# Mutating a nanobody against a YcfA family protein

Target, a YcfA family protein from the Patescibacteria group (possibly a single domain of it): MPKLTQLKPREIEKILSNNGFVVNVSKSSHKQYFNPKTKAHTTVSFHSKAIPVGTLRSIIRQSQLNSDLFRR

Starting nanobody, numbered sequentially along the chain: QVQLQESGGGLVQAGGSLRLSCAASGSIENIILMGWYRQAPGKEREFVATITRNGNTLYADSVKGRFTISRDNAKNTVYLQMNSLKPEDTAVYYCAVFPLLGRSRGSYKEYWGQGTQVTVSS

Structure prediction before any mutation:
Amino acid sequence: MPKLTQLKPREIEKILSNNGFVVNVSKSSHKQYFNPKTKAHTTVSFHSKAIPVGTLRSIIRQSQLNSDLFRR
Amino acid sequence: QVQLQESGGGLVQAGGSLRLSCAASGSIENIILMGWYRQAPGKEREFVATITRNGNTLYADSVKGRFTISRDNAKNTVYLQMNSLKPEDTAVYYCAVFPLLGRSRGSYKEYWGQGTQVTVSS
Repeated sequence: MPKLTQLKPREIEKILSNNGFVVNVSKSSHKQYFNPKTKAHTTVSFHSKAIPVGTLRSIIRQSQLNSDLFRR
Repeated sequence: QVQLQESGGGLVQAGGSLRLSCAASGSIENIILMGWYRQAPGKEREFVATITRNGNTLYADSVKGRFTISRDNAKNTVYLQMNSLKPEDTAVYYCAVFPLLGRSRGSYKEYWGQGTQVTVSS
């Protein structure tokens, strides 16, 4: 199984959007995502060109999604 | 602090249409997500549709293509246009708002209406 690696913010956004999350764009540098079915929420910073694995693990946990969705 | 007033429910024959409305009032300045959920007899409450302030929508698979959610930000009102109704759409429909906070203390608030009955006869 491939290891979890850092991802770009737009890659994370696409995965979240494809898996039931709706974006809130009220803050330009940080986007808040909410899943209305599960009520999970998480935030992705668009300041960084890449999201480190540690932060990505927190996003995955908060999203309640399977981590395999975030592996290449 | 948020009051939700639903309307538009009723009895309709299969294939028919209904339009639900839900007006939000009170402390409404930070309402970003508005949506509809439903609960059929003997089942748990389930997601139907949501819409953000920016117009992004999400639908349950069971209603996609038949239901349309919209909102009027000036009136803080959300609508659910329900077309091609089926008996399995029979449920109490609840309006919900989920103010996402600007001061992240982990607080998350849910406000729900009393519900409006939709009954679809065969």

All structures and changes in binding were computed, not measured in the lab.

## 1. Position 33

Relative to the starting nanobody, alanine in place of Leu33 in CDR1 was predicted to bind about the same. Neither design had a reliable placement on the target, so shortening this side chain revealed little about its role. The starting sequence remained the current lead.

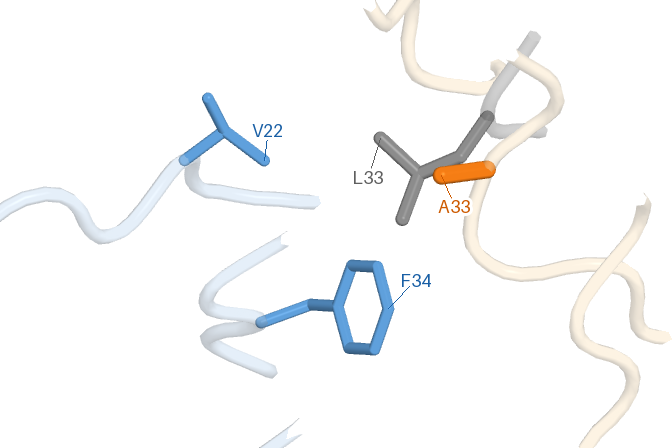
Alanine in place of Leu33 near target Val22 and Phe34, with the old side chain gray, the new one orange and target residues blue. The close-ups each come from a single predicted structure, whose polar contacts are dashed; the text counts only contacts that most of the models share.

## 2. Position 108

With leucine in place of Tyr108 in CDR3, the nanobody was expected to bind about as tightly. Exchanging an aromatic ring for a smaller aliphatic group left the docking as uncertain as before, and the mutation was not kept.

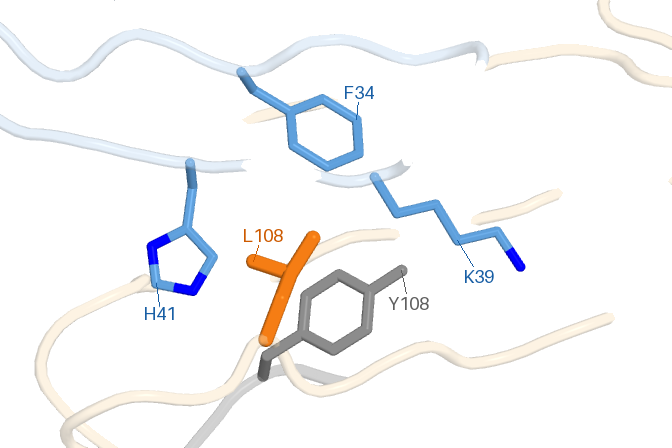
Leucine in place of Tyr108, with target Phe34, Lys39 and His41.

## 3. Positions 50 and 100

Aspartate in place of Thr50 in CDR2 and alanine in place of Leu100 in CDR3 left the nanobody a weaker predicted binder. The pair added a charge and removed hydrophobic surface, but without a dependable pose, no contact could explain the decline. Both were discarded.

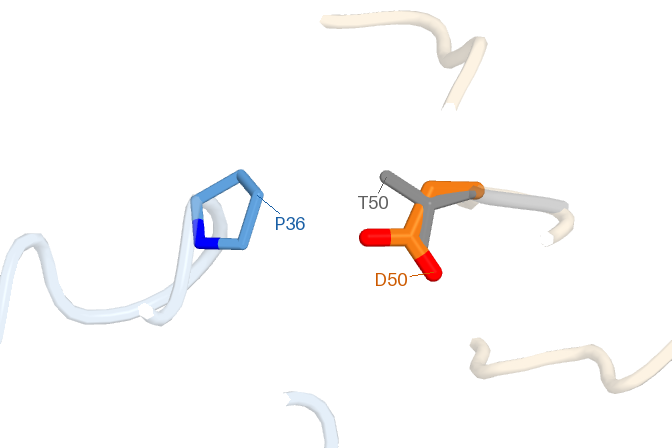
Aspartate in place of Thr50 near target Pro36, with the old binder laid onto the new pose.

## 4. Positions 98, 102 and 108

The CDR3 variant with tyrosine in place of Phe98, proline in place of Gly102 and leucine in place of Tyr108 was a stronger predicted binder, and became the current lead.

A defined pose emerged. The new hydroxyl of Tyr98 allowed a hydrogen bond to target Lys39, and Leu108 rested against target Phe34. Pro102 made no consistent contact, though it may have stiffened the loop. Leu108 alone had made no difference in variant 2, so the gain apparently required at least one of the other mutations.

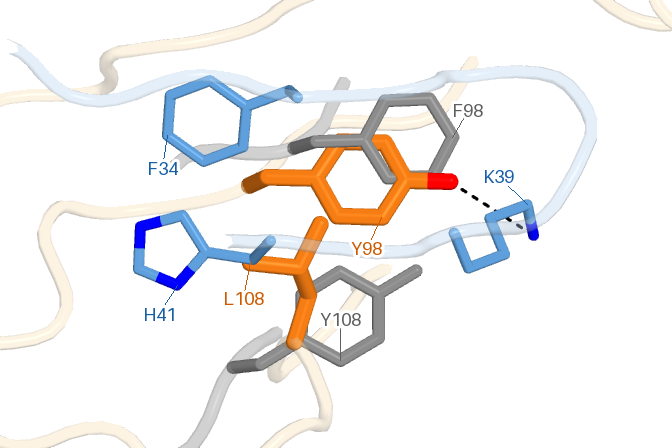
Leucine in place of Tyr108 and tyrosine in place of Phe98, with target Phe34, Lys39 and His41.

## 5. Positions 53, 104 and 108

What glycine in place of Arg53 (CDR2), glycine in place of Ser104 and tyrosine in place of Leu108 (both CDR3) did was reduce predicted binding. In the current lead, Arg53 and Ser104 had only grazed target Asn24 and His41, respectively, while Leu108 lay against target Phe34. The variant lost its defined pose and was dropped. Looser loops or the bulkier ring could have been responsible.

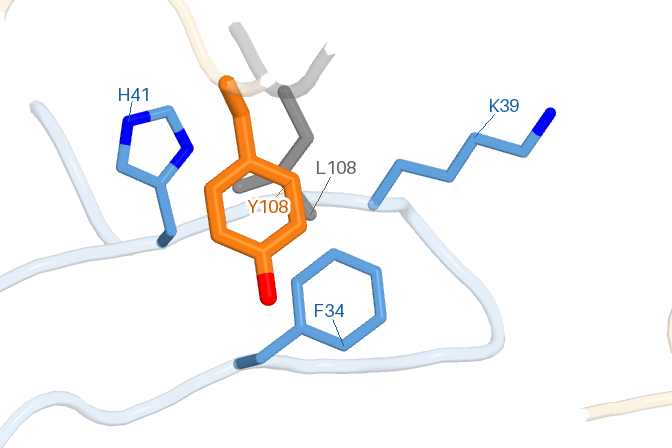
Tyrosine in place of Leu108, with target Phe34, Lys39 and His41.

## 6. Positions 53 and 58

Relative to the current lead, proline in place of Arg53 with phenylalanine in place of Leu58, both in CDR2, was predicted to bind worse. Arg53 had brushed target Asn24, and Leu58 had sat against target Pro36. The docking became uncertain, and this rejected pair could not show whether the constrained backbone or the larger side chain mattered more.

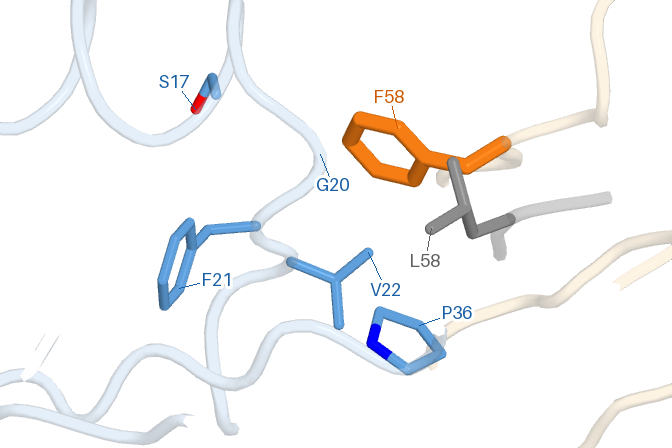
Phenylalanine in place of Leu58, with target Gly20, Val22 and Pro36 among the residues drawn.

## 7. Position 58

With only phenylalanine in place of Leu58, the nanobody was expected to bind less tightly. This mutation was therefore enough to unsettle the pose without the proline. Both side chains are hydrophobic, which suggested that a rigid ring fitted less well than leucine beside target Pro36. Leu58 stayed.

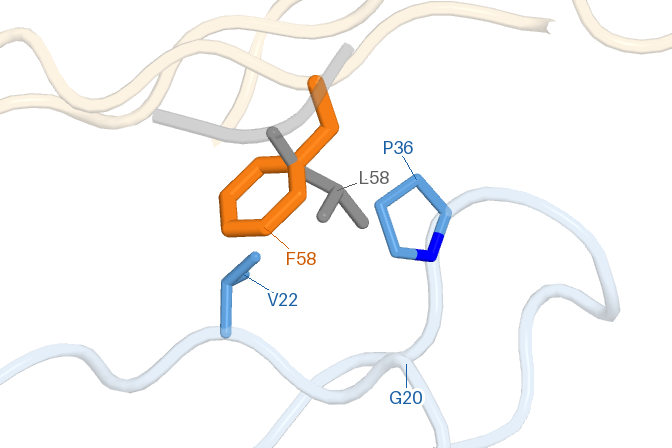
Phenylalanine in place of Leu58, with target Gly20, Val22 and Pro36.

## 8. Position 58

Asparagine in place of Leu58 left the nanobody a far weaker predicted binder, again with no settled pose. Asparagine is close to leucine in size, but its polar amide was probably a poor partner for the nonpolar ring of target Pro36. The current lead was unchanged.

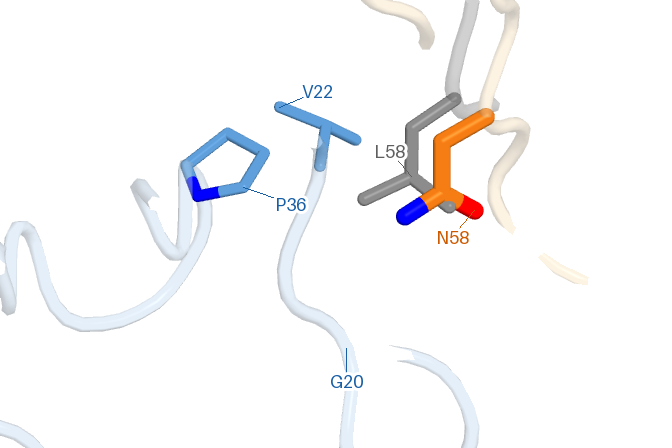
Asparagine in place of Leu58, with target Gly20, Val22 and Pro36.

## 9. Positions 56 and 101

The variant with valine in place of Asn56 (CDR2) and asparagine in place of Leu101 (CDR3) was a much weaker predicted binder. Asn56 had hydrogen-bonded to the backbone of target Val23, which a valine side chain cannot do, while Leu101 had only skimmed target Gln32. Losing that bond was a plausible reason for the unreliable pose, though neither mutation was tried alone. Neither was kept.

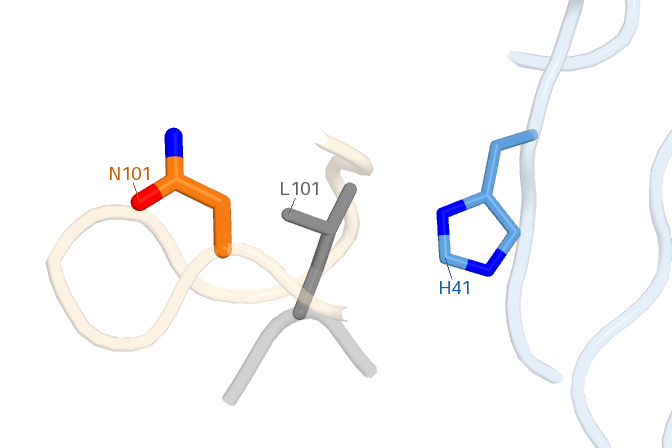
Asparagine in place of Leu101, with target His41.

## 10. Positions 54 and 100

Serine in place of Asn54 (CDR2) and arginine in place of Leu100 (CDR3) together boosted predicted binding, and both entered the current lead. Asn54 had lightly touched target Val23, Asn24 and Val25, whereas Ser54 held no consistent contact. Position 100 had none before or after. The contacts did not explain this gain.

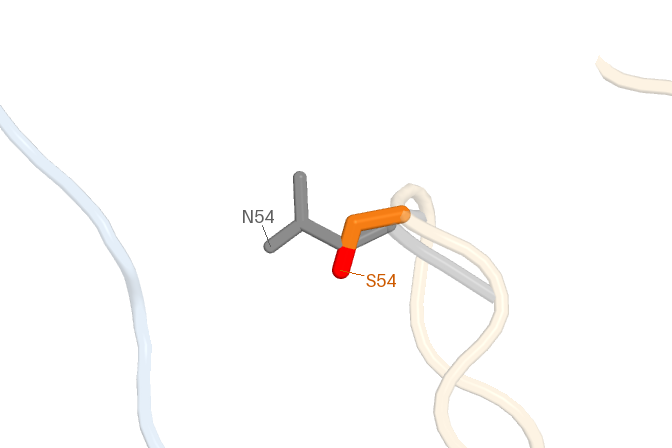
Serine in place of Asn54, with the old binder laid onto the new pose and no target residue close enough to draw.

## 11. Position 104

Relative to the current lead, proline in place of Ser104 in CDR3 was predicted to bind about the same. The backbone of Ser104 had hydrogen-bonded to target Thr43, which proline merely grazed. That bond seemed dispensable, or else a stiffer loop made up for it. Serine was retained.

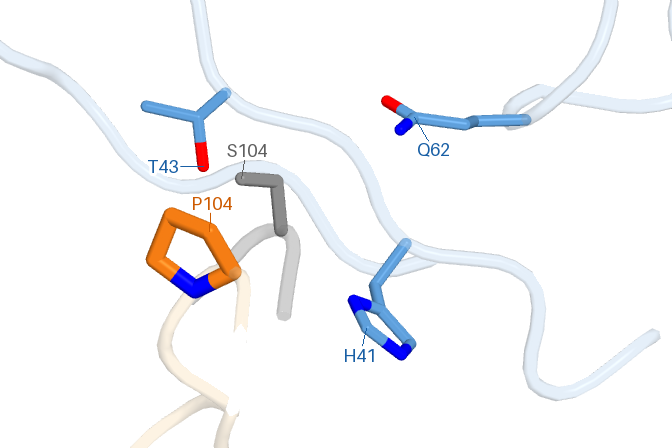
Proline in place of Ser104, with target His41, Thr43 and Gln62.

## 12. Position 101

With valine in place of Leu101 in CDR3, the nanobody was expected to bind less tightly. In the current lead, leucine reached target Asn24, Gln32 and Phe34, but the shorter valine kept only Gln32. The pose moved, separating binder Pro102 from target His41 and binder Leu108 from target Lys39. Valine appeared to give up packing without gaining any elsewhere, and was rejected.

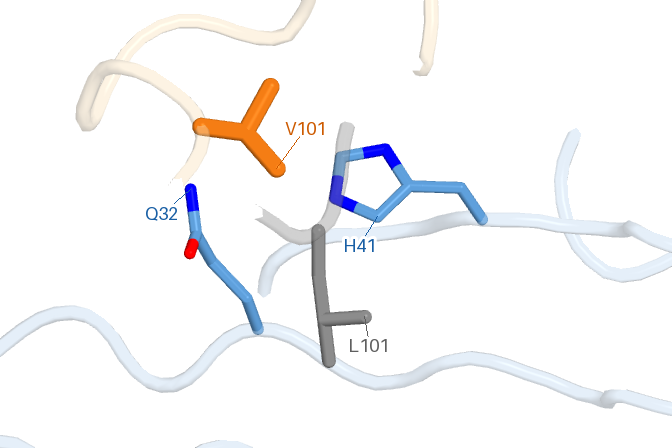
Valine in place of Leu101, with target Gln32 and His41 and the old binder laid onto the new pose.

## 13. Position 101

Proline in place of Leu101 left the nanobody a far stronger predicted binder, making this variant the current lead. Proline gave up leucine's contacts and settled against target His41 as the pose shifted. Binder Ile32 now met target Phe34, and binder Thr52 both packed against target Val23 and hydrogen-bonded to its backbone. Binder Leu33, Tyr98 and Pro102 lost contact with target Val22, Phe34 and His41, respectively.

Since valine was also smaller than leucine, size alone was an unlikely explanation. Proline's constrained backbone may have shaped CDR3 so that CDR1 and CDR2 could seat better.

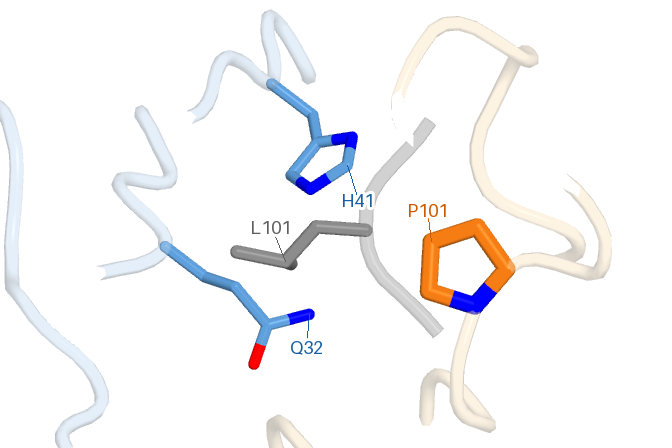
Proline in place of Leu101, with target Gln32 and His41 and the old binder laid onto the new pose.

## 14. Position 108

As a variant of the current lead, isoleucine in place of Leu108 in CDR3 was a far weaker predicted binder. Both isomers touched target Phe34 and His41, yet the pose changed. The contacts just gained by binder Ile32 and Thr52 disappeared, while binder Leu33 picked up target Val22 and Pro36, and binder Tyr98 regained target Phe34. Branching closer to the backbone may have tipped the nanobody out of its favorable arrangement. Leucine stayed.

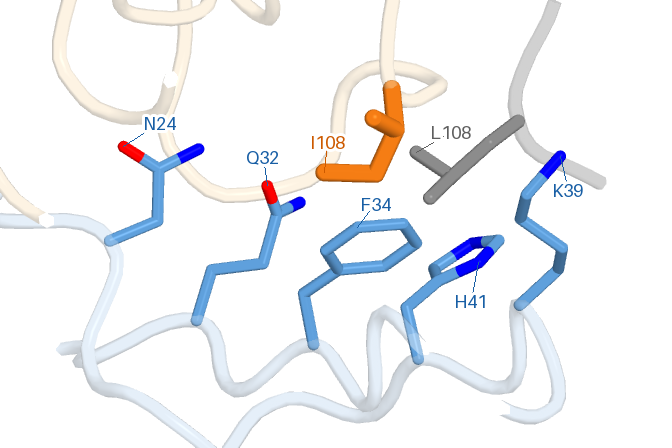
Isoleucine in place of Leu108, with target Phe34 and His41 among the residues drawn.

## 15. Position 33

What phenylalanine in place of Leu33 in CDR1 did was boost predicted binding, and it joined the current lead. Leucine had reached only target Phe34, whereas the ring spread across target Val22, Asn24, Gln32, Phe34 and His41. A broad, flat side chain probably covered these strands more completely.

Nearby, binder Ile32 moved from target Phe34 to Gln32, and binder Tyr98 returned to target Phe34. Binder Ser54 and Leu58 lost their packing against target Asn24 and Gly20, respectively.

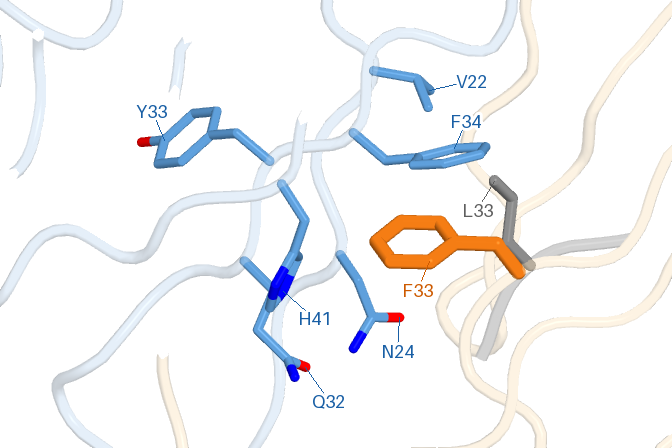
Phenylalanine in place of Leu33, with target Val22, Asn24, Gln32, Tyr33, Phe34 and His41.

## 16. Position 58

Relative to the current lead, lysine in place of Leu58 in CDR2 was predicted to bind about the same, and was not adopted. It traded leucine's contacts with target Val22 and Pro36 for one with target Gly20. Unlike phenylalanine or asparagine, lysine has a long, flexible chain that may have found another resting place. The interface had also changed since those variants and might have become more forgiving.

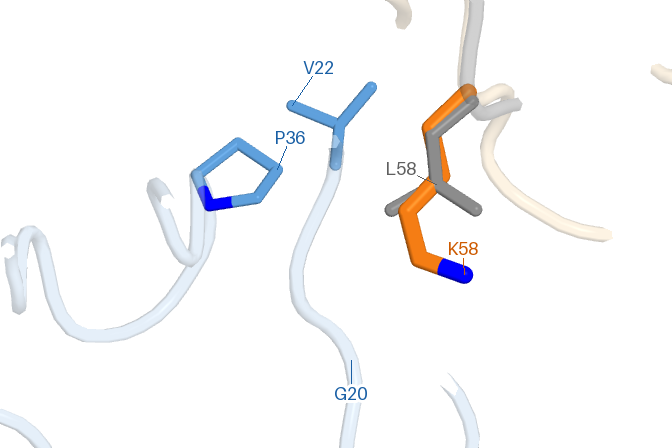
Lysine in place of Leu58, with target Gly20, Val22 and Pro36.

## 17. Positions 33, 98 and 108

With isoleucine in place of Phe33 (CDR1), phenylalanine in place of Tyr98 and phenylalanine in place of Leu108 (both CDR3), the nanobody was expected to bind less tightly. Ile33 kept only target Phe34 from the ring's broad footprint. Phe98 preserved packing against target Phe34 and Lys39, while Phe108 held target His41 but lost Phe34.

Binder Leu58 gained target Gly20, but binder Ile32 left target Gln32, and the salt bridge from binder Glu110 to target Lys39 broke. Reduced coverage at position 33 was a plausible cause, though not an isolated one. The set was discarded.

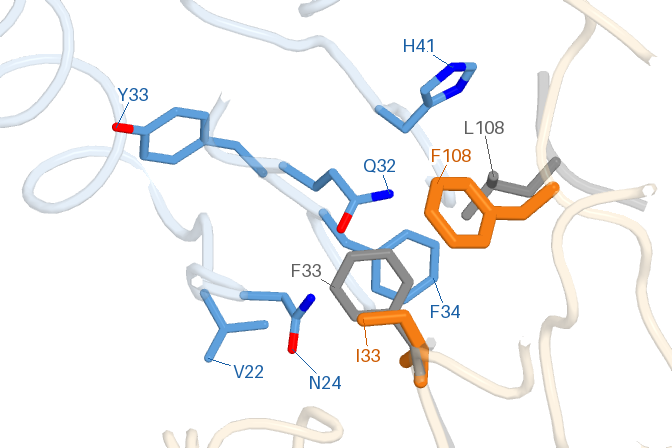
Isoleucine in place of Phe33 and phenylalanine in place of Leu108, with target Val22, Asn24, Gln32, Tyr33, Phe34 and His41.

## 18. Position 33

Tyrosine in place of Phe33 in CDR1 left the nanobody an about equally good predicted binder. It still lay against target Phe34 and His41, and it hydrogen-bonded to His41 and to the backbone of the target's own Tyr33. Binder Tyr98 also gained a hydrogen bond to target Lys39. These polar gains may only have offset the packing lost at target Val22, Asn24 and Gln32. Phenylalanine was retained.

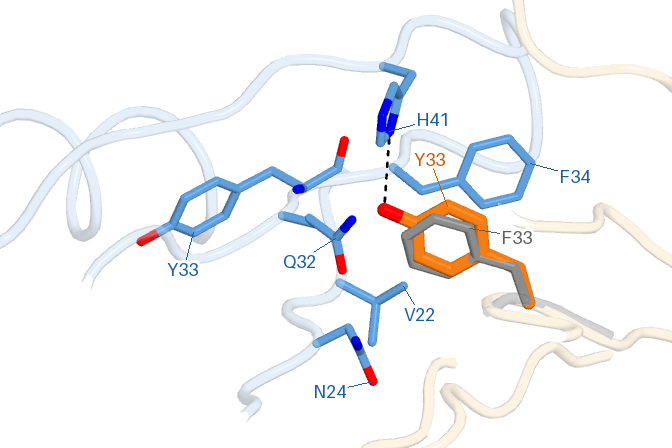
Tyrosine in place of Phe33, with target Val22, Asn24, Gln32, Tyr33, Phe34 and His41.

## 19. Positions 31, 102 and 107

The variant with leucine in place of Ile31 (CDR1), glycine in place of Pro102 and glutamate in place of Ser107 (both CDR3) was predicted to bind about as effectively as the current lead. None of these positions held a consistent target contact before or after. Binder Arg105 gained hydrogen bonds to target Thr42, Gln62 and the backbone of Thr43, while binder Ile32 lost target Asn24. With no net benefit, the mutations were left out.

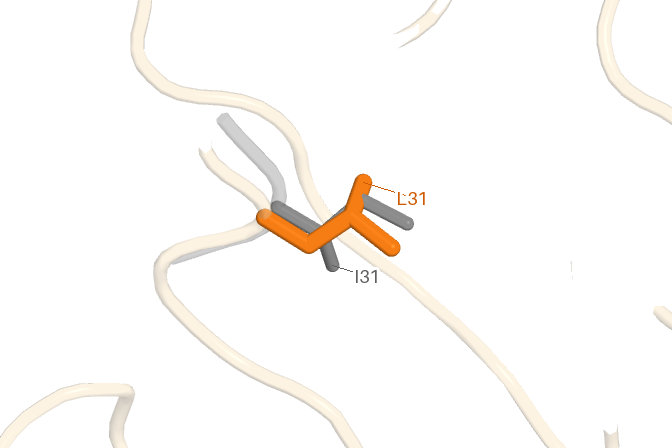
Leucine in place of Ile31, with no target residue close enough to draw.

## The resulting design

Variant 15 was the best overall, with a confidently modelled interface and far better predicted binding than the start. It carried Phe33, Ser54, Tyr98, Arg100, Pro101, Pro102 and Leu108.

Its sequence: QVQLQESGGGLVQAGGSLRLSCAASGSIENIIFMGWYRQAPGKEREFVATITRSGNTLYADSVKGRFTISRDNAKNTVYLQMNSLKPEDTAVYYCAVYPRPPRSRGSLKEYWGQGTQVTVSS

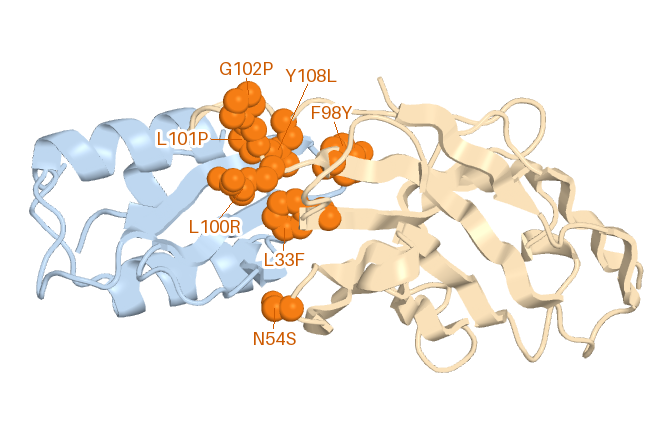
The whole final complex, with the target pale blue, the binder pale orange and side chains that differ from the start as orange spheres.

## What this target wants from a binder

The predictions favored broad packing over the strands bearing target Val22, Asn24, Gln32, Phe34 and His41. That called for an aromatic ring at binder position 33, either phenylalanine or tyrosine, flanked by Ile32, Tyr98 and Leu108. Proline was preferred at binder position 101, probably for loop shape, since it was not among the final interface contacts.

Along target Val23 to Val25, the modelled interface relied on small polar side chains and backbone hydrogen bonds, supplied by binder Thr52, Ser54, Asn56 and the backbone of Arg53. Target Pro36 was enclosed by binder Thr50, Leu58 and framework Tyr37 and Phe47, while target Lys39 paired with the acidic binder Glu110.

The predictions argued against valine at binder position 101, isoleucine at 108 and, at least in an earlier lead, phenylalanine or asparagine at 58. Extra hydrogen bonds did not by themselves improve predicted binding, and even a swap between isomers could cost contacts in other loops.